The target was a GNAT family acetyltransferase from Clostridia.

Target sequence: MLELKDFMPVNFLKKEKFTGSHNGMRFRMEKLDLDGEDGPRLGVTIWPEPYGYDATPEEEKEQQILSFDADGIAKGVDWLNEQFEGQKARWKAVSRG

Starting antibody Fv, numbered sequentially along each chain: VH: QVQLQESGPGLVKPSETLSLTCTVSGFLDSLTFLHWVRQAPGKGLEWLGVIWYSGDTDYNTPFTSRLTISVDTSKNQFSLKLSSVTAADTAVYYCARNDYKMDMHWGQGTLVTVSS VL: EIVLTQSPDFQSVTPKEKVTITCRASQSVLSWLHWYQQKPDQSPKLLIKHASTLLSGIPSRFSGSGSGTDFTLTINSLEAEDAATYYCQQYFDFPVTFGQGTKLEIK

All structures and binding changes here are computed predictions, not measurements.

## Mutant 1: light L30R

With light L30R applied, predicted binding to the target was greatly reduced. In the starting design, this CDR-L1 leucine lay against target L4, A70 and I73, a nonpolar patch formed by helical residues. The mutant could not be placed reliably on the target, so the arginine's contacts were unknown. A long, charged side chain was probably a poor match for a surface that offered it no polar partner. The starting design remained the incumbent.

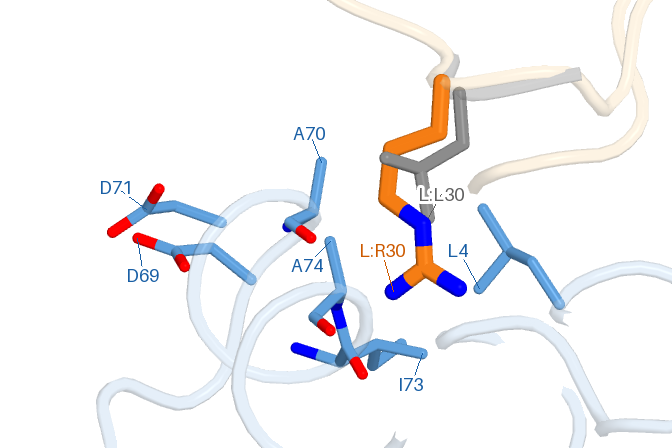
Light L30R laid onto the incumbent's pose, with the old side chain in gray, the new one in orange, and target residues including L4, A70 and I73 in blue. The close-ups each come from a single predicted structure, whose polar contacts are dashed; the description keeps to bonds found in a majority of the models.

## Mutant 2: light F92V

The sequence containing light F92V was predicted to bind more loosely than the incumbent. Light F92, in CDR-L3, rested against target P9, V10, A70 and I73, while its backbone hydrogen-bonded to the backbone of target V10 and N11. No dependable complex emerged with valine. Valine has the same backbone groups, but its short, branched side chain probably could not span the nonpolar surface covered by the ring. Phenylalanine was kept.

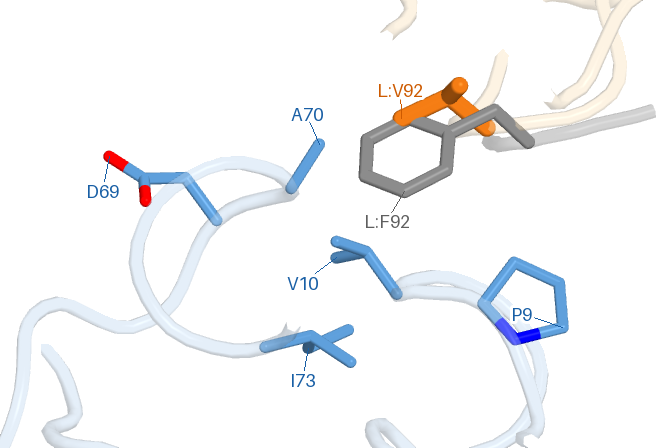
Light F92V beside target P9, V10, A70 and I73.

## Mutant 3: light D93W

Once edited by light D93W, the binder was expected to hold the target far less strongly. The CDR-L3 aspartate had touched target V10 and formed a salt bridge with target K14. The mutant's binding geometry was uncertain, but tryptophan cannot supply a negative charge to pair with the lysine. Loss of that pairing was a likely cause, perhaps compounded by the bulk of the ring. The replacement was dropped.

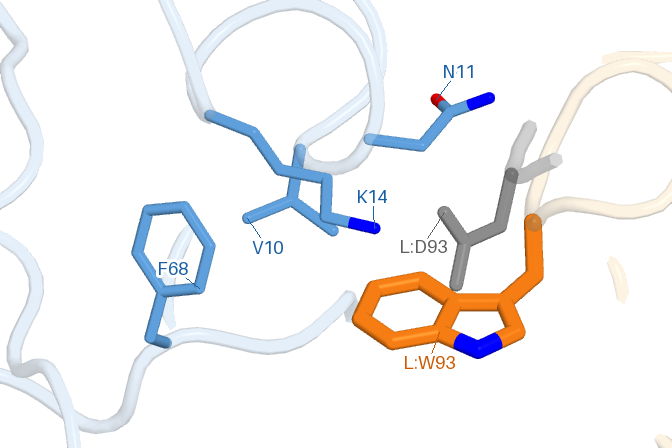
Light D93W with target V10, N11, K14 and F68.

## Mutant 4: light W32V

What light W32V did to modelled binding, relative to the incumbent, was reduce it sharply. The CDR-L1 tryptophan had lain along the target loop at F7, M8 and P9, whereas the valine mutant had no trustworthy placement. Flat aromatic faces pack well against proline and methionine, and a small aliphatic side chain presumably left much of this loop uncovered. The incumbent was unchanged.

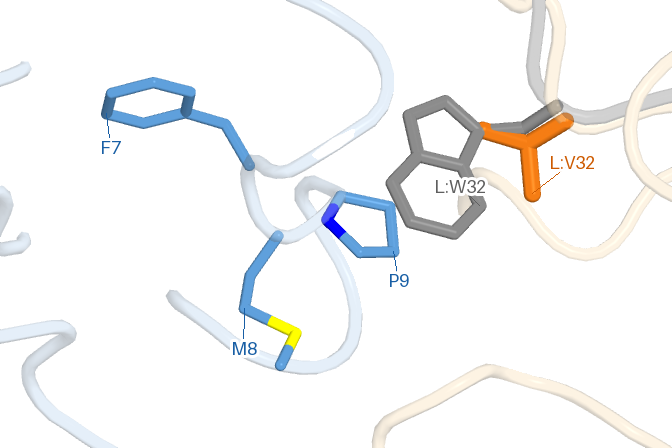
Light W32V next to target F7, M8 and P9.

## Mutant 5: light D93I

The predicted affinity for light D93I showed a steep decline from the incumbent. Isoleucine might in principle have suited the aspartate's nonpolar neighbour, target V10, but it could not reproduce the salt bridge to target K14. The complex was too uncertain to read new contacts from. With a second, differently shaped hydrophobe faring badly, the missing charge looked a better explanation than size alone. Aspartate stayed.

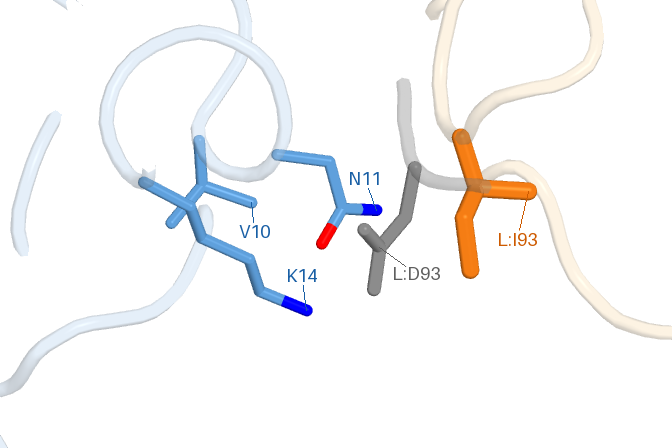
Light D93I with target V10, N11 and K14.

## Mutant 6: heavy M102F

Heavy M102F was evaluated, and the computed verdict was a large loss. This CDR-H3 methionine had only grazed target M8, and the mutant gave no reliable binding geometry, so the contacts did not explain the result. One possibility was that a rigid ring could not fit where the flexible methionine had, and disturbed the loop. The replacement was not carried forward.

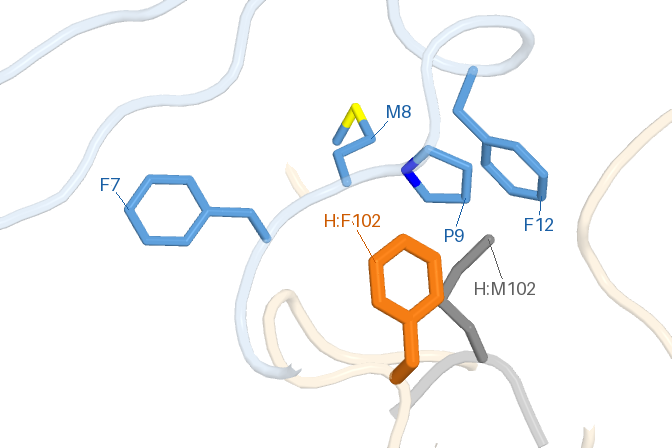
Heavy M102F near target F7, M8, P9 and F12.

## Mutant 7: heavy D56N + light D93M

With heavy D56N + light D93M applied, binding was predicted to be much weaker. In the incumbent, heavy D56 in CDR-H2 formed a salt bridge with target K15, and light D93 paired with the adjacent target K14. Both replacements removed a negative charge, and the mutant could not be positioned with confidence. Leaving the lysines without acidic partners was the likely cost. The share due to heavy D56N was unknown, especially as other replacements of light D93 had been very damaging alone. Both aspartates were retained.

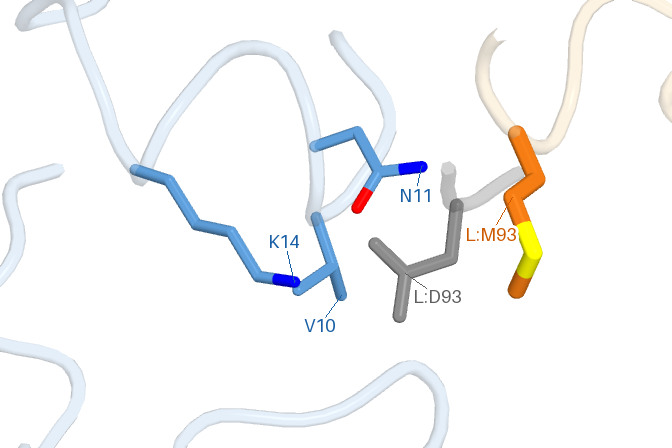
Light D93M beside target V10, N11 and K14.

## Mutant 8: light W32L

The sequence containing light W32L bound the target far more loosely in the prediction. Leucine offered more nonpolar bulk than valine for the tryptophan's site on target F7, M8 and P9, yet again no credible complex resulted. Hydrophobicity alone therefore seemed insufficient, and the target loop more likely needed a broad, flat ring. The starting design was still the incumbent.

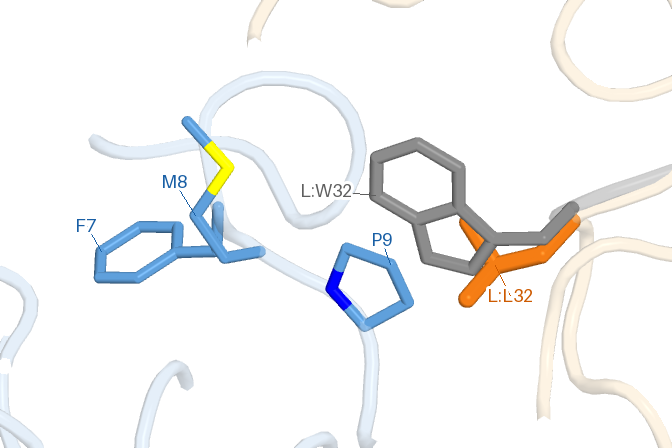
Light W32L laid onto the incumbent's pose, with target F7, M8 and P9.

## Mutant 9: light Y91S

Edited by light Y91S, the binder was expected to bind much more strongly. This CDR-L3 position made a backbone hydrogen bond to target N11 both before and after the replacement, and the differences appeared on the heavy chain. Heavy Y100 gained contact with target F7 and F12, and heavy F33 with target N11, while heavy L31 lost its contact with target F12.

Position 91 of the light chain typically lies close to CDR-H3, so removing a bulky ring may have given the heavy loops room to settle against the target. The mutant became the incumbent.

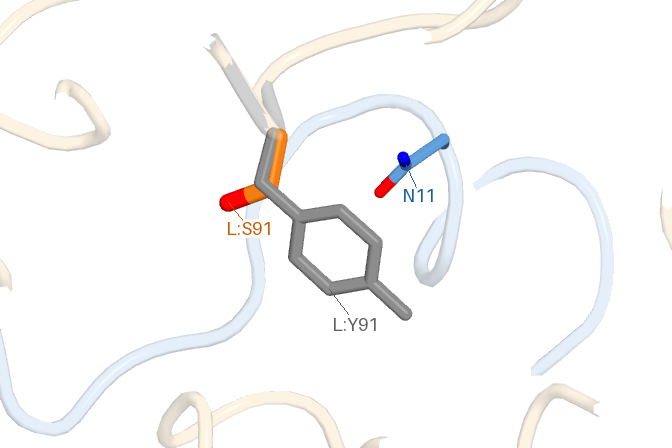
Light Y91S beside target N11.

## Mutant 10: light F94R

Relative to the new incumbent, the effect of light F94R was to cut predicted binding severely. The CDR-L3 phenylalanine had leaned on target N11, and no reliable arrangement was obtained with arginine. Although asparagine is polar, its flat amide can lie against an aromatic ring. Arginine may have lost that fit while also bringing positive charge toward the helix carrying target K14 and K15. The replacement was set aside.

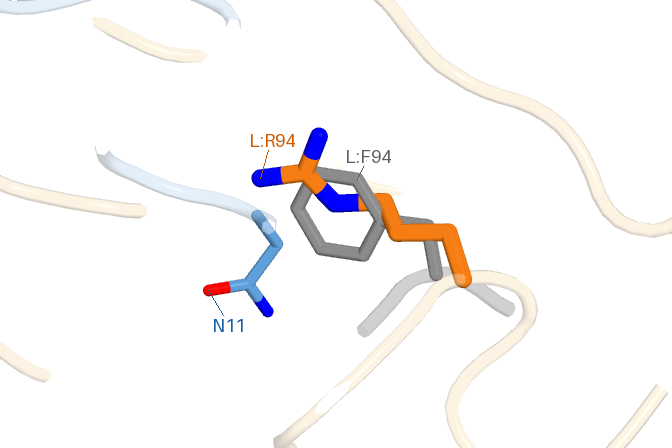
Light F94R laid onto the incumbent's pose, with target N11.

## Mutant 11: light S31I

The computed affinity for light S31I marked a large improvement over the incumbent. Serine at this CDR-L1 position had scarcely reached target K5, whereas isoleucine packed against both target L4 and K5. The neighbouring light W32 lost its contact with target F7. A leucine and the hydrocarbon stem of a lysine both suit a nonpolar partner, so the gain plausibly came from extending the hydrophobic surface beside light L30. The incumbent now carried light S31I + light Y91S.

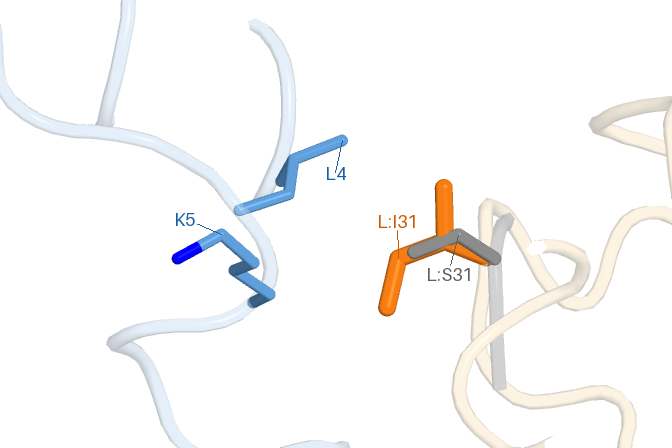
Light S31I with target L4 and K5.

## Mutant 12: light I31L

For light I31L, the predicted verdict was roughly neutral. Leucine met target L4 and K5 as isoleucine had, although light H50 in CDR-L2 no longer touched target K5. The site appeared to accept aliphatic side chains with little regard to where they branched. With no clear advantage to leucine, isoleucine stayed in the incumbent.

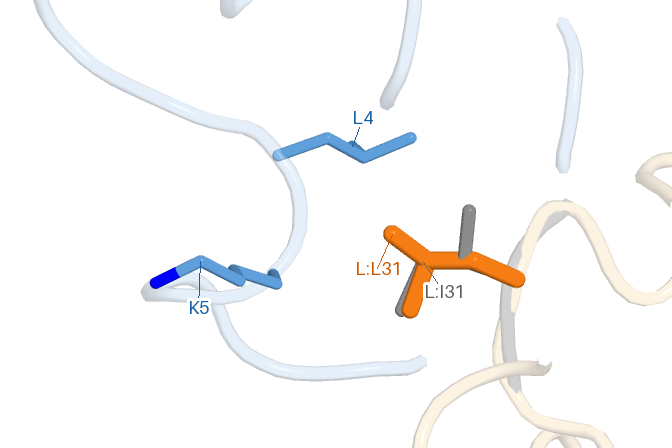
Light I31L next to target L4 and K5.

## Mutant 13: light W32F

With light W32F applied, modelled binding was essentially maintained. In this incumbent the tryptophan contacted target L4, M8 and P9, and the smaller phenylalanine kept only the contact with P9. Set against the large losses with valine and leucine, this suggested that an aromatic face on the proline was the important feature, though those mutants had been made in an earlier background. The incumbent kept tryptophan.

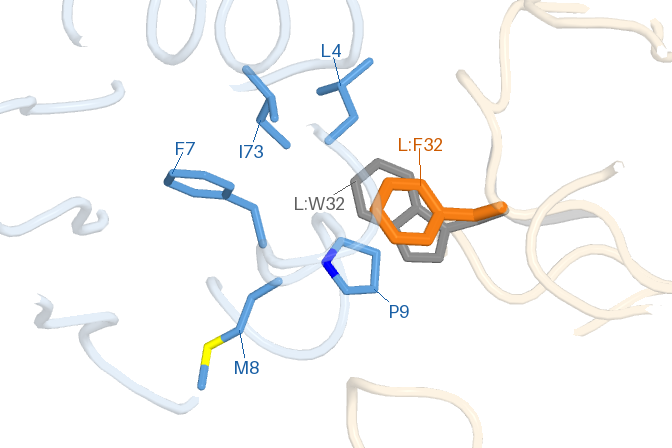
Light W32F among target L4, F7, M8, P9 and I73.

## Mutant 14: heavy Y100F

What heavy Y100F did to predicted binding was next to nothing. Either ring at this CDR-H3 position nestled among target F7, M8, F12 and F18. Since the residues differ only by a hydroxyl, the ring presumably did the work in this aromatic, nonpolar cluster. Tyrosine was retained.

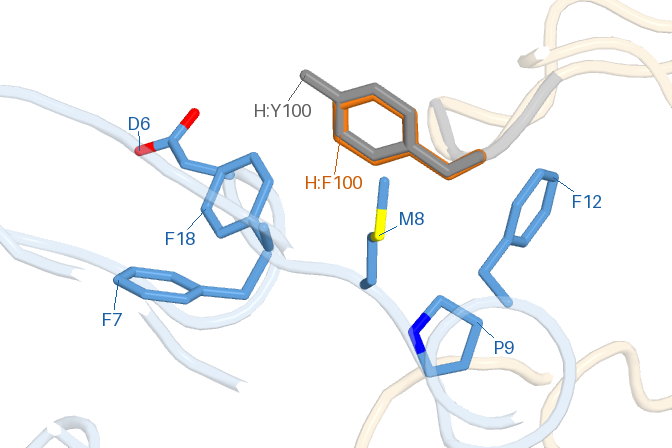
Heavy Y100F with target residues including F7, M8, F12 and F18.

## Mutant 15: heavy F33L + light I31V

After editing by heavy F33L + light I31V, the binder was expected to bind more strongly than the incumbent. In CDR-H1, heavy F33 had contacted target N11 and F12, and leucine kept only F12. Light V31 preserved the isoleucine's contacts with target L4 and K5. Elsewhere, heavy L31 reached target M8 and light L30 reached target A74.

Both replacements trimmed a side chain while keeping it nonpolar, which may have let neighbouring residues approach the target more closely. Neither was tested alone, so the gain belonged to the pair, and both were carried forward.

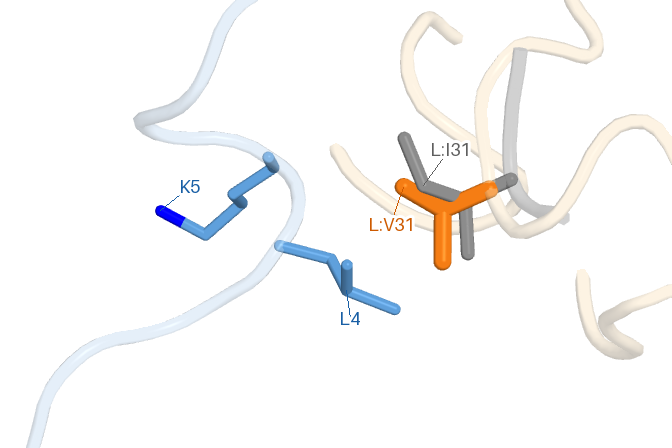
Light I31V beside target L4 and K5.

## The final design

The best design overall was mutant 15, which differed from the start by heavy F33L + light S31V + light Y91S. Its interface was modelled with confidence, and its predicted binding was far better than that of the starting design.

Final sequence: VH: QVQLQESGPGLVKPSETLSLTCTVSGFLDSLTLLHWVRQAPGKGLEWLGVIWYSGDTDYNTPFTSRLTISVDTSKNQFSLKLSSVTAADTAVYYCARNDYKMDMHWGQGTLVTVSS VL: EIVLTQSPDFQSVTPKEKVTITCRASQSVLVWLHWYQQKPDQSPKLLIKHASTLLSGIPSRFSGSGSGTDFTLTINSLEAEDAATYYCQQSFDFPVTFGQGTKLEIK

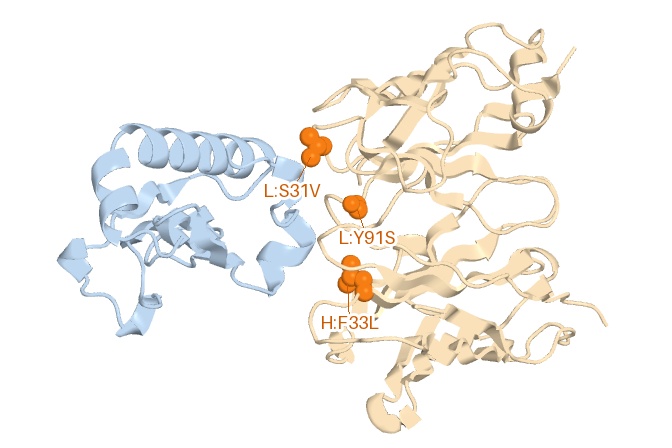
The whole final complex, with the target in pale blue, the binder in pale orange, and the side chains that differ from the start as orange spheres.

## What this target wants from a binder

The predictions favored broad nonpolar coverage. Aliphatic side chains suited the patch around target L4, K5, A70, I73 and A74, with leucine at light 30 and isoleucine or leucine at light 31, or valine there alongside heavy L33. Aromatic rings were preferred at light 32 against target P9, at light 92 across target P9, V10, A70 and I73, and at light 94 against target N11. At heavy 100, tyrosine and phenylalanine served about equally against target F7, M8, F12 and F18.

The favored polar anchors were light D93, paired with target K14, and the backbone hydrogen bonds of light 91 and 92 around target V10 and N11. Heavy D56 paired with target K15, though its own contribution was never isolated. A small serine was much preferred to tyrosine at light 91, apparently because it let the heavy chain pack more closely.

The predictions argued against removing the acid at light 93, placing arginine at light 30 or 94, exchanging the rings at light 32 or 92 for smaller aliphatic side chains, and putting phenylalanine in place of heavy M102.